# Substitutions in a nanobody designed against a Bacillales CxxH/CxxC protein

Target, a CxxH/CxxC protein of the BA_5709 family: MAWMLCKCGETLSTVQVPNEIELYVYTDFEMDEINAMEINDPLDIPDPERDVWRCPHCERIHVFDGDKVIKTYVLEEDEEEENGEK

Starting nanobody, numbered sequentially: QVQLVESGGGLVQAGGSLRLSCAASGSIDPNDVMGWYRQAPGKQRELVATIADDGQTNYADSVKGRFTISRDNAKNTVYLQMNSLKPEDTAVYYCRHVDLGKKDNEQYWGQGTQVTVSS

Here is the predicted structure of the unmutated complex.
């Protein structure tokens, strides 16, 4: 169980199970390895290499190596929409 | 370790202005959020405003249009310009710094500065 503050001001927490924060994201290479395994129980599916969290407020995607944030992706903004609001 | 020093609080008449400052010192991560929270007597601490290292701001609805948060990254200082002050803005204002480098963010709080708005 862990948490972080998103730059939009939202607190992201994984205390609840299930939660709206954690995404289970596998590369195609990871899926190829999984498909070659003999899996009889969903609990035997290995975790993805990277933890990925999505902020439900601003839709930022945070990618982790262990506990460390290694990349944050930000939703692209529409320049026309920003100008119209001003 | 981060230390936060607040200044700029005081007594002001309704409709007046104050500017709060919070200087951060120590091992400051460039990936961070700084902000202001307040606590009135008998109430829970509430968000006032935040500003991330990239300049993204977030305001409580009750202060939008009246308060402006800004920062000087070279001085590691955050400011809160408070205009059109109301008696309901009376509270202890706390500075907060949050290091965003890893899960379970390290966070630091200042001692607080009193703002009192008289009618």
């Amino acid at each position: 169980m862990a948490w972080m503050l998103c730059k939009c001001g939202e607190t992201l927490s994984t205390v609840q199970v299930p939660n709206e924060i954690e995404l289970y994201v596998y590369t195609d290479f990871e899926m190829d390895e999984i498909n070659a395994m003999e899996i009889n129980d969903p609990l035997d599916i290995p975790d993805p290499e990277r933890d990925v969290w999505r902020c439900p407020h601003c839709e930022r995607i945070h990618v982790f190596d262990g506990d460390k944030v290694i990349k944050t992706y930000v939703l692209e903004e529409d320049e026309e929409e920003e100008n119209g609001e001003k | 370790q981060v230390q936060l020093v607040e200044s700029g609080g005081g007594l002001v008449q309704a409709g007046g202005s104050l500017r709060l400052s919070c200087a951060a010192s120590g091992s400051i991560d460039p990936n961070d959020v700084m902000g202001w929270y307040r606590q009135a007597p008998g109430k829970q601490r509430e968000l006032v405003a935040t500003i991330a290292d990239d300049g993204q701001t977030n305001y409580a609805d009750s202060v939008k249009g009246r308060f402006t948060i800004s920062r000087d990254n070279a001085k590691n200082t955050v400011y809160l310009q408070m205009n059109s002050l109301k008696p309901e803005d009376t509270a202890v204002y706390y500075c907060r710094h949050v290091d965003l480098g890893k899960k379970d963010n390290e966070q630091y709080w200042g001692q607080g500065t009193q703002v009192t708005v008289s009618s």

All structures and outcomes below were computed predictions, not laboratory measurements.

## Trial 1: D104N

Asp104 in CDR3 lay against target Ala2 and Trp3, hydrogen bonding to the latter. Predicted affinity improved over the starting design, and D104N became the parent for subsequent substitutions. Asn104 kept the same contacts, so these did not explain the gain, although a neutral amide may be easier to bury than a carboxylate.

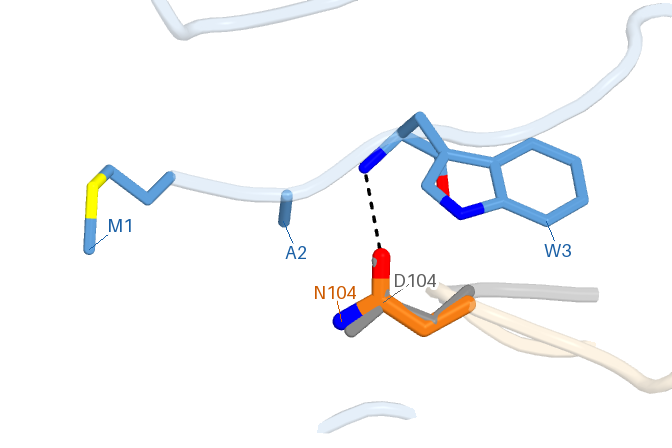
D104N (old side chain gray, new orange) beside target Met1, Ala2 and Trp3 (blue). Only one of the repeated predictions is pictured each time, with dashes for its possible hydrogen bonds; the description keeps to bonds found in a majority of the models.

## Trial 2: N58L/K102E

Asn58 in CDR2 hydrogen bonded to the target's Cys8 backbone, and Lys102 in CDR3 touched target Lys68. The pair was predicted to stabilize binding and was carried forward. Leu58 met target Gly9, while Glu102 contacted target Asp67 and Lys68. Relief of repulsion between the lysines may have helped, but neither substitution was tested alone.

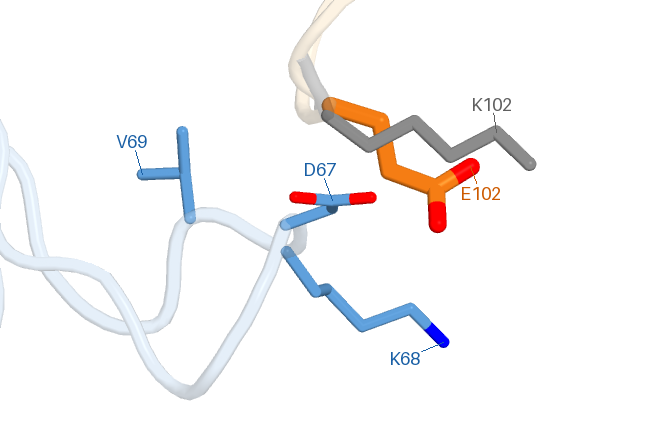
K102E with target Asp67, Lys68 and Val69.

## Trial 3: A52S

Ala52 in CDR2 rested against target Lys7. Predicted binding held about steady, and the parent was retained. Ser52 made the same contact, suggesting that either small side chain fitted.

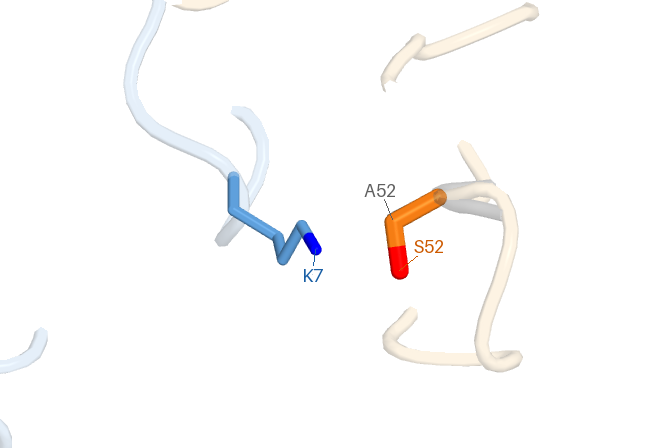
A52S beside target Lys7.

## Trial 4: K103M/Q107D

In CDR3, Lys103 formed a salt bridge with target Asp51, touched Trp53 and Phe64, and hydrogen bonded to the Gly66 and Asp67 backbones. Binder Gln107 contacted target Trp3. Predicted affinity declined sharply from the parent. Met103 occupied the same site without the salt bridge or the Gly66 bond, and Asp107 made no lasting contact. Either substitution could have been responsible.

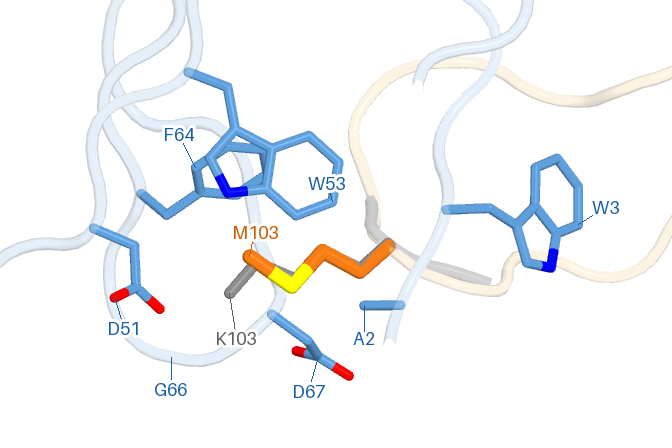
K103M among target Asp51, Trp53, Phe64, Gly66 and Asp67.

## Trial 5: V98Y

Val98 in CDR3 touched target Trp3 and Leu5. The substitution was modelled as destabilizing for binding. Tyr98 hydrogen bonded to the target backbone at Cys6, Lys7 and Gly9 but left Trp3, and binder Val33 and Leu58 each lost a contact. The larger ring probably disturbed more packing than its bonds repaid.

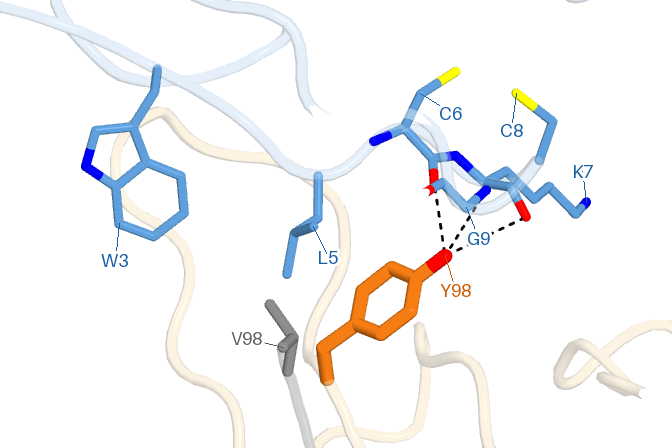
V98Y with target Trp3 and Leu5 through Gly9.

## Trial 6: V33L/L58M/N105F

Val33 in CDR1 contacted target Leu5 and Lys7, binder Leu58 met target Gly9, and Asn105 in CDR3 grazed target Trp3. Predicted binding deteriorated greatly. The variant could not be placed reliably, leaving no contacts to explain the loss.

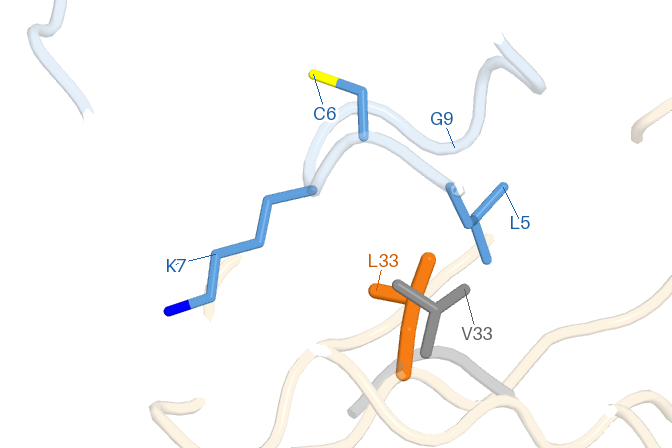
V33L with target Leu5, Cys6, Lys7 and Gly9.

## Trial 7: N105S

Binder Asn105 made only marginal contact with target Trp3. Computed affinity showed no real departure from the parent, which was kept. Ser105 was equally peripheral, so a small polar residue here probably contributed little.

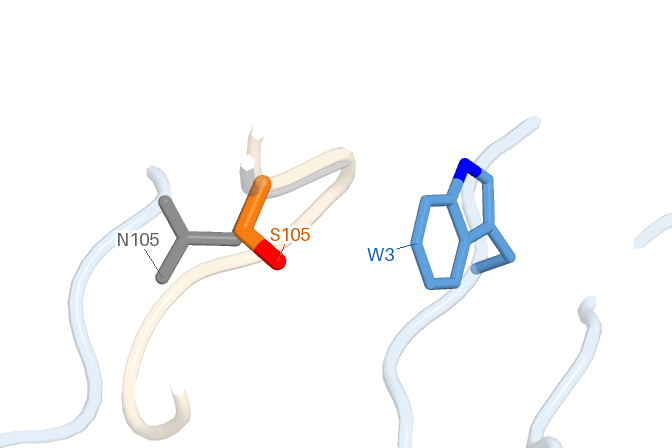
N105S near target Trp3.

## Trial 8: T50K/G101F/N104D

Thr50 in CDR2 brushed target Cys8 and Gly9, while binder Gly101 and Asn104 made backbone hydrogen bonds with target Val69 and Trp3, respectively. The combination was predicted to be strongly destabilizing for binding, and no dependable complex emerged. Asp104 had been accommodated in the starting design, which cast suspicion on the two larger residues without isolating either.

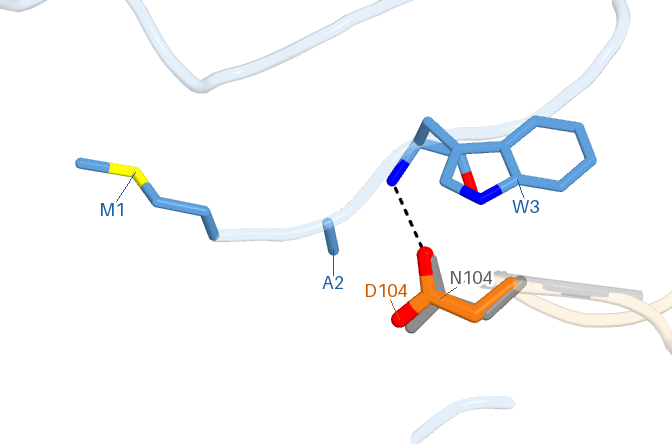
N104D beside target Met1, Ala2 and Trp3.

## Trial 9: T50H

Binder Thr50, at the fringe of target Cys8 and Gly9, was replaced alone. Modelled binding weakened. His50 hydrogen bonded to the target's Lys7 backbone, but binder Val33, Leu58 and Val98 each lost a contact. Extra bulk may have shifted the interface, consistent with the Lys50 variant.

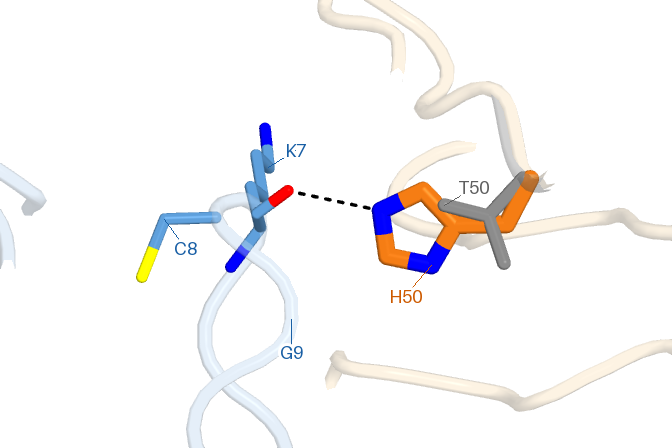
T50H near target Lys7, Cys8 and Gly9, with the old binder superposed on the new pose.

## Trial 10: R96K/L100K/E102R

In CDR3, Arg96 skimmed target Trp3 and Leu5, Leu100 lay against target Leu5 and Lys7, and Glu102 met target Asp67 and Lys68. Expected affinity fell far below the parent's, and the binding geometry was uncertain. Positive charges introduced near the two target lysines were a plausible cause.

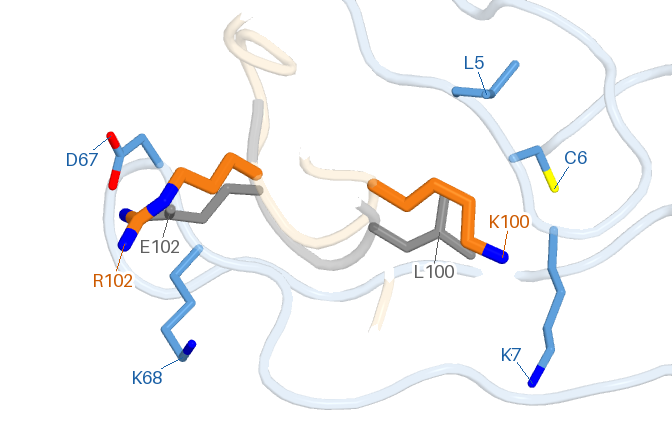
L100K/E102R with target Leu5, Lys7, Asp67 and Lys68.

## Trial 11: V33Q

Binder Val33 sat against target Leu5 and Lys7. Predicted binding deteriorated severely. Gln33 kept only the Leu5 contact, and binder Val98 lost target Trp3. Together with the Leu33 variant, this suggested a need for compactness as well as hydrophobicity.

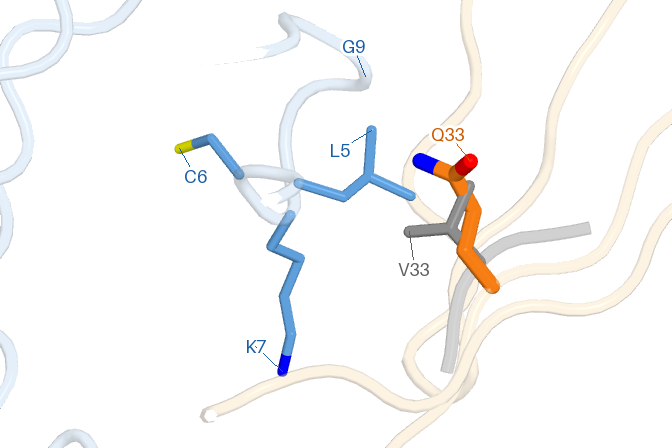
V33Q with target Leu5, Cys6, Lys7 and Gly9.

## Trial 12: Q107N

Binder Gln107 leaned on target Trp3. Computed affinity declined from the parent. Asn107 scarcely reached the tryptophan, probably because its side chain was one methylene shorter.

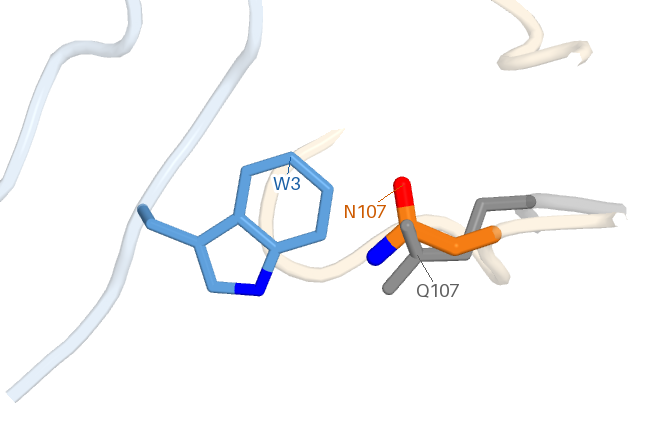
Q107N near target Trp3.

## Trial 13: P30S/N31D/Q56I

In CDR1, Pro30 had no persistent target contact and Asn31 hydrogen bonded to target Lys7. Gln56 in CDR2 hydrogen bonded to target Arg60. The set was predicted to stabilize binding, and the variant became the parent.

Ser30 still made no steady contact, whereas Asp31 formed a salt bridge with target Lys7 and Ile56 left Arg60 to lie against that lysine. Binder Asp54 also took over a salt bridge to it from binder Asp53. Better charge pairing and packing around Lys7 probably helped, although individual contributions were unresolved.

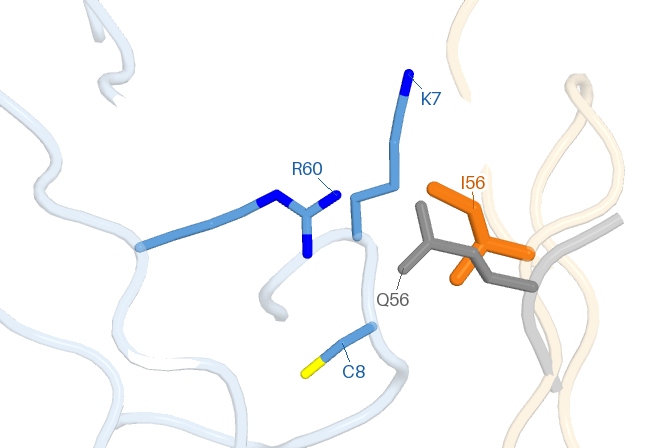
Q56I with target Lys7, Cys8 and Arg60.

## Trial 14: D54Y/E102I/N104V

Binder Asp54 paired with target Lys7, Glu102 touched target Lys68, and Asn104 hydrogen bonded to target Trp3. Predicted affinity dropped steeply from the parent, with no trustworthy pose. Removing two acids near lysines, an amide near Trp3, or both may have been the cause.

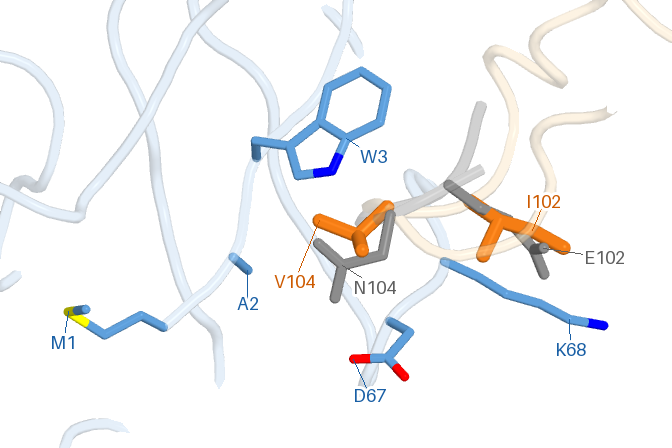
E102I/N104V with target Ala2, Trp3, Asp67 and Lys68.

## Trial 15: D54E/Q107N

Binder Asp54 formed a salt bridge with target Lys7, and Gln107 contacted target Trp3. The pair was modelled as destabilizing for binding. Glu54 preserved the bridge, while Asn107 again barely reached Trp3. Because Q107N alone had been unfavorable in the earlier parent, it was the likelier cause.

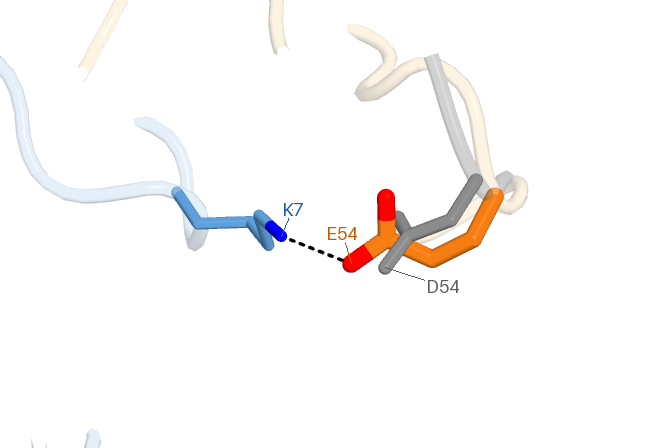
D54E beside target Lys7.

## Trial 16: V33F/E102I/K103M

Binder Val33 touched target Leu5 and Lys7, Glu102 met target Lys68, and Lys103 paired with target Asp51 beside Trp53 and Phe64. Expected binding deteriorated greatly, and no reliable arrangement was found. Crowding at position 33 and the loss of two charges were possible, inseparable causes.

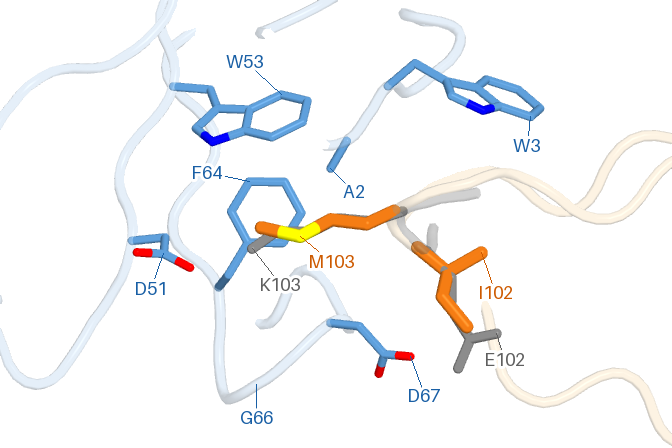
E102I/K103M with target Asp51, Trp53, Phe64 and Asp67.

## P30S/N31D/Q56I/N58L/K102E/D104N

The best design combined the substitutions of trials 1, 2 and 13. Its interface was modelled with confidence, and it was predicted to bind far better than the starting nanobody.

Final sequence: QVQLVESGGGLVQAGGSLRLSCAASGSIDSDDVMGWYRQAPGKQRELVATIADDGITLYADSVKGRFTISRDNAKNTVYLQMNSLKPEDTAVYYCRHVDLGEKNNEQYWGQGTQVTVSS

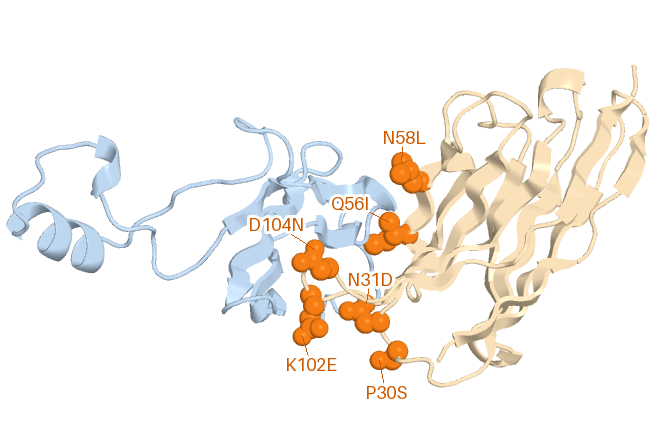
The final complex, with the target pale blue, the binder pale orange and the substituted side chains as orange spheres.

The predictions favored a binder that surrounded target Lys7 with acids at positions 31 and 54, a small residue at 52 and nonpolar Ile56. Binder Val33, Val98 and Leu100 covered target Leu5, with Leu58 against target Gly9 and His57. In CDR3, they favored Lys103 between target Asp51, Trp53 and Phe64, an acid at 102 beside target Lys68, and neutral Asn104 and the longer Gln107 against target Trp3. Backbone hydrogen bonds from binder positions 101, 103 and 104 tied this loop to the target. Several of these preferences rested on combined substitutions.

The predictions disfavored larger residues at binder positions 33, 50 and 98, even where hydrogen bonds were gained, and a shorter side chain at 107. Combinations that removed binder Lys103 or put positive charge near target Lys7 and Lys68 also fared poorly.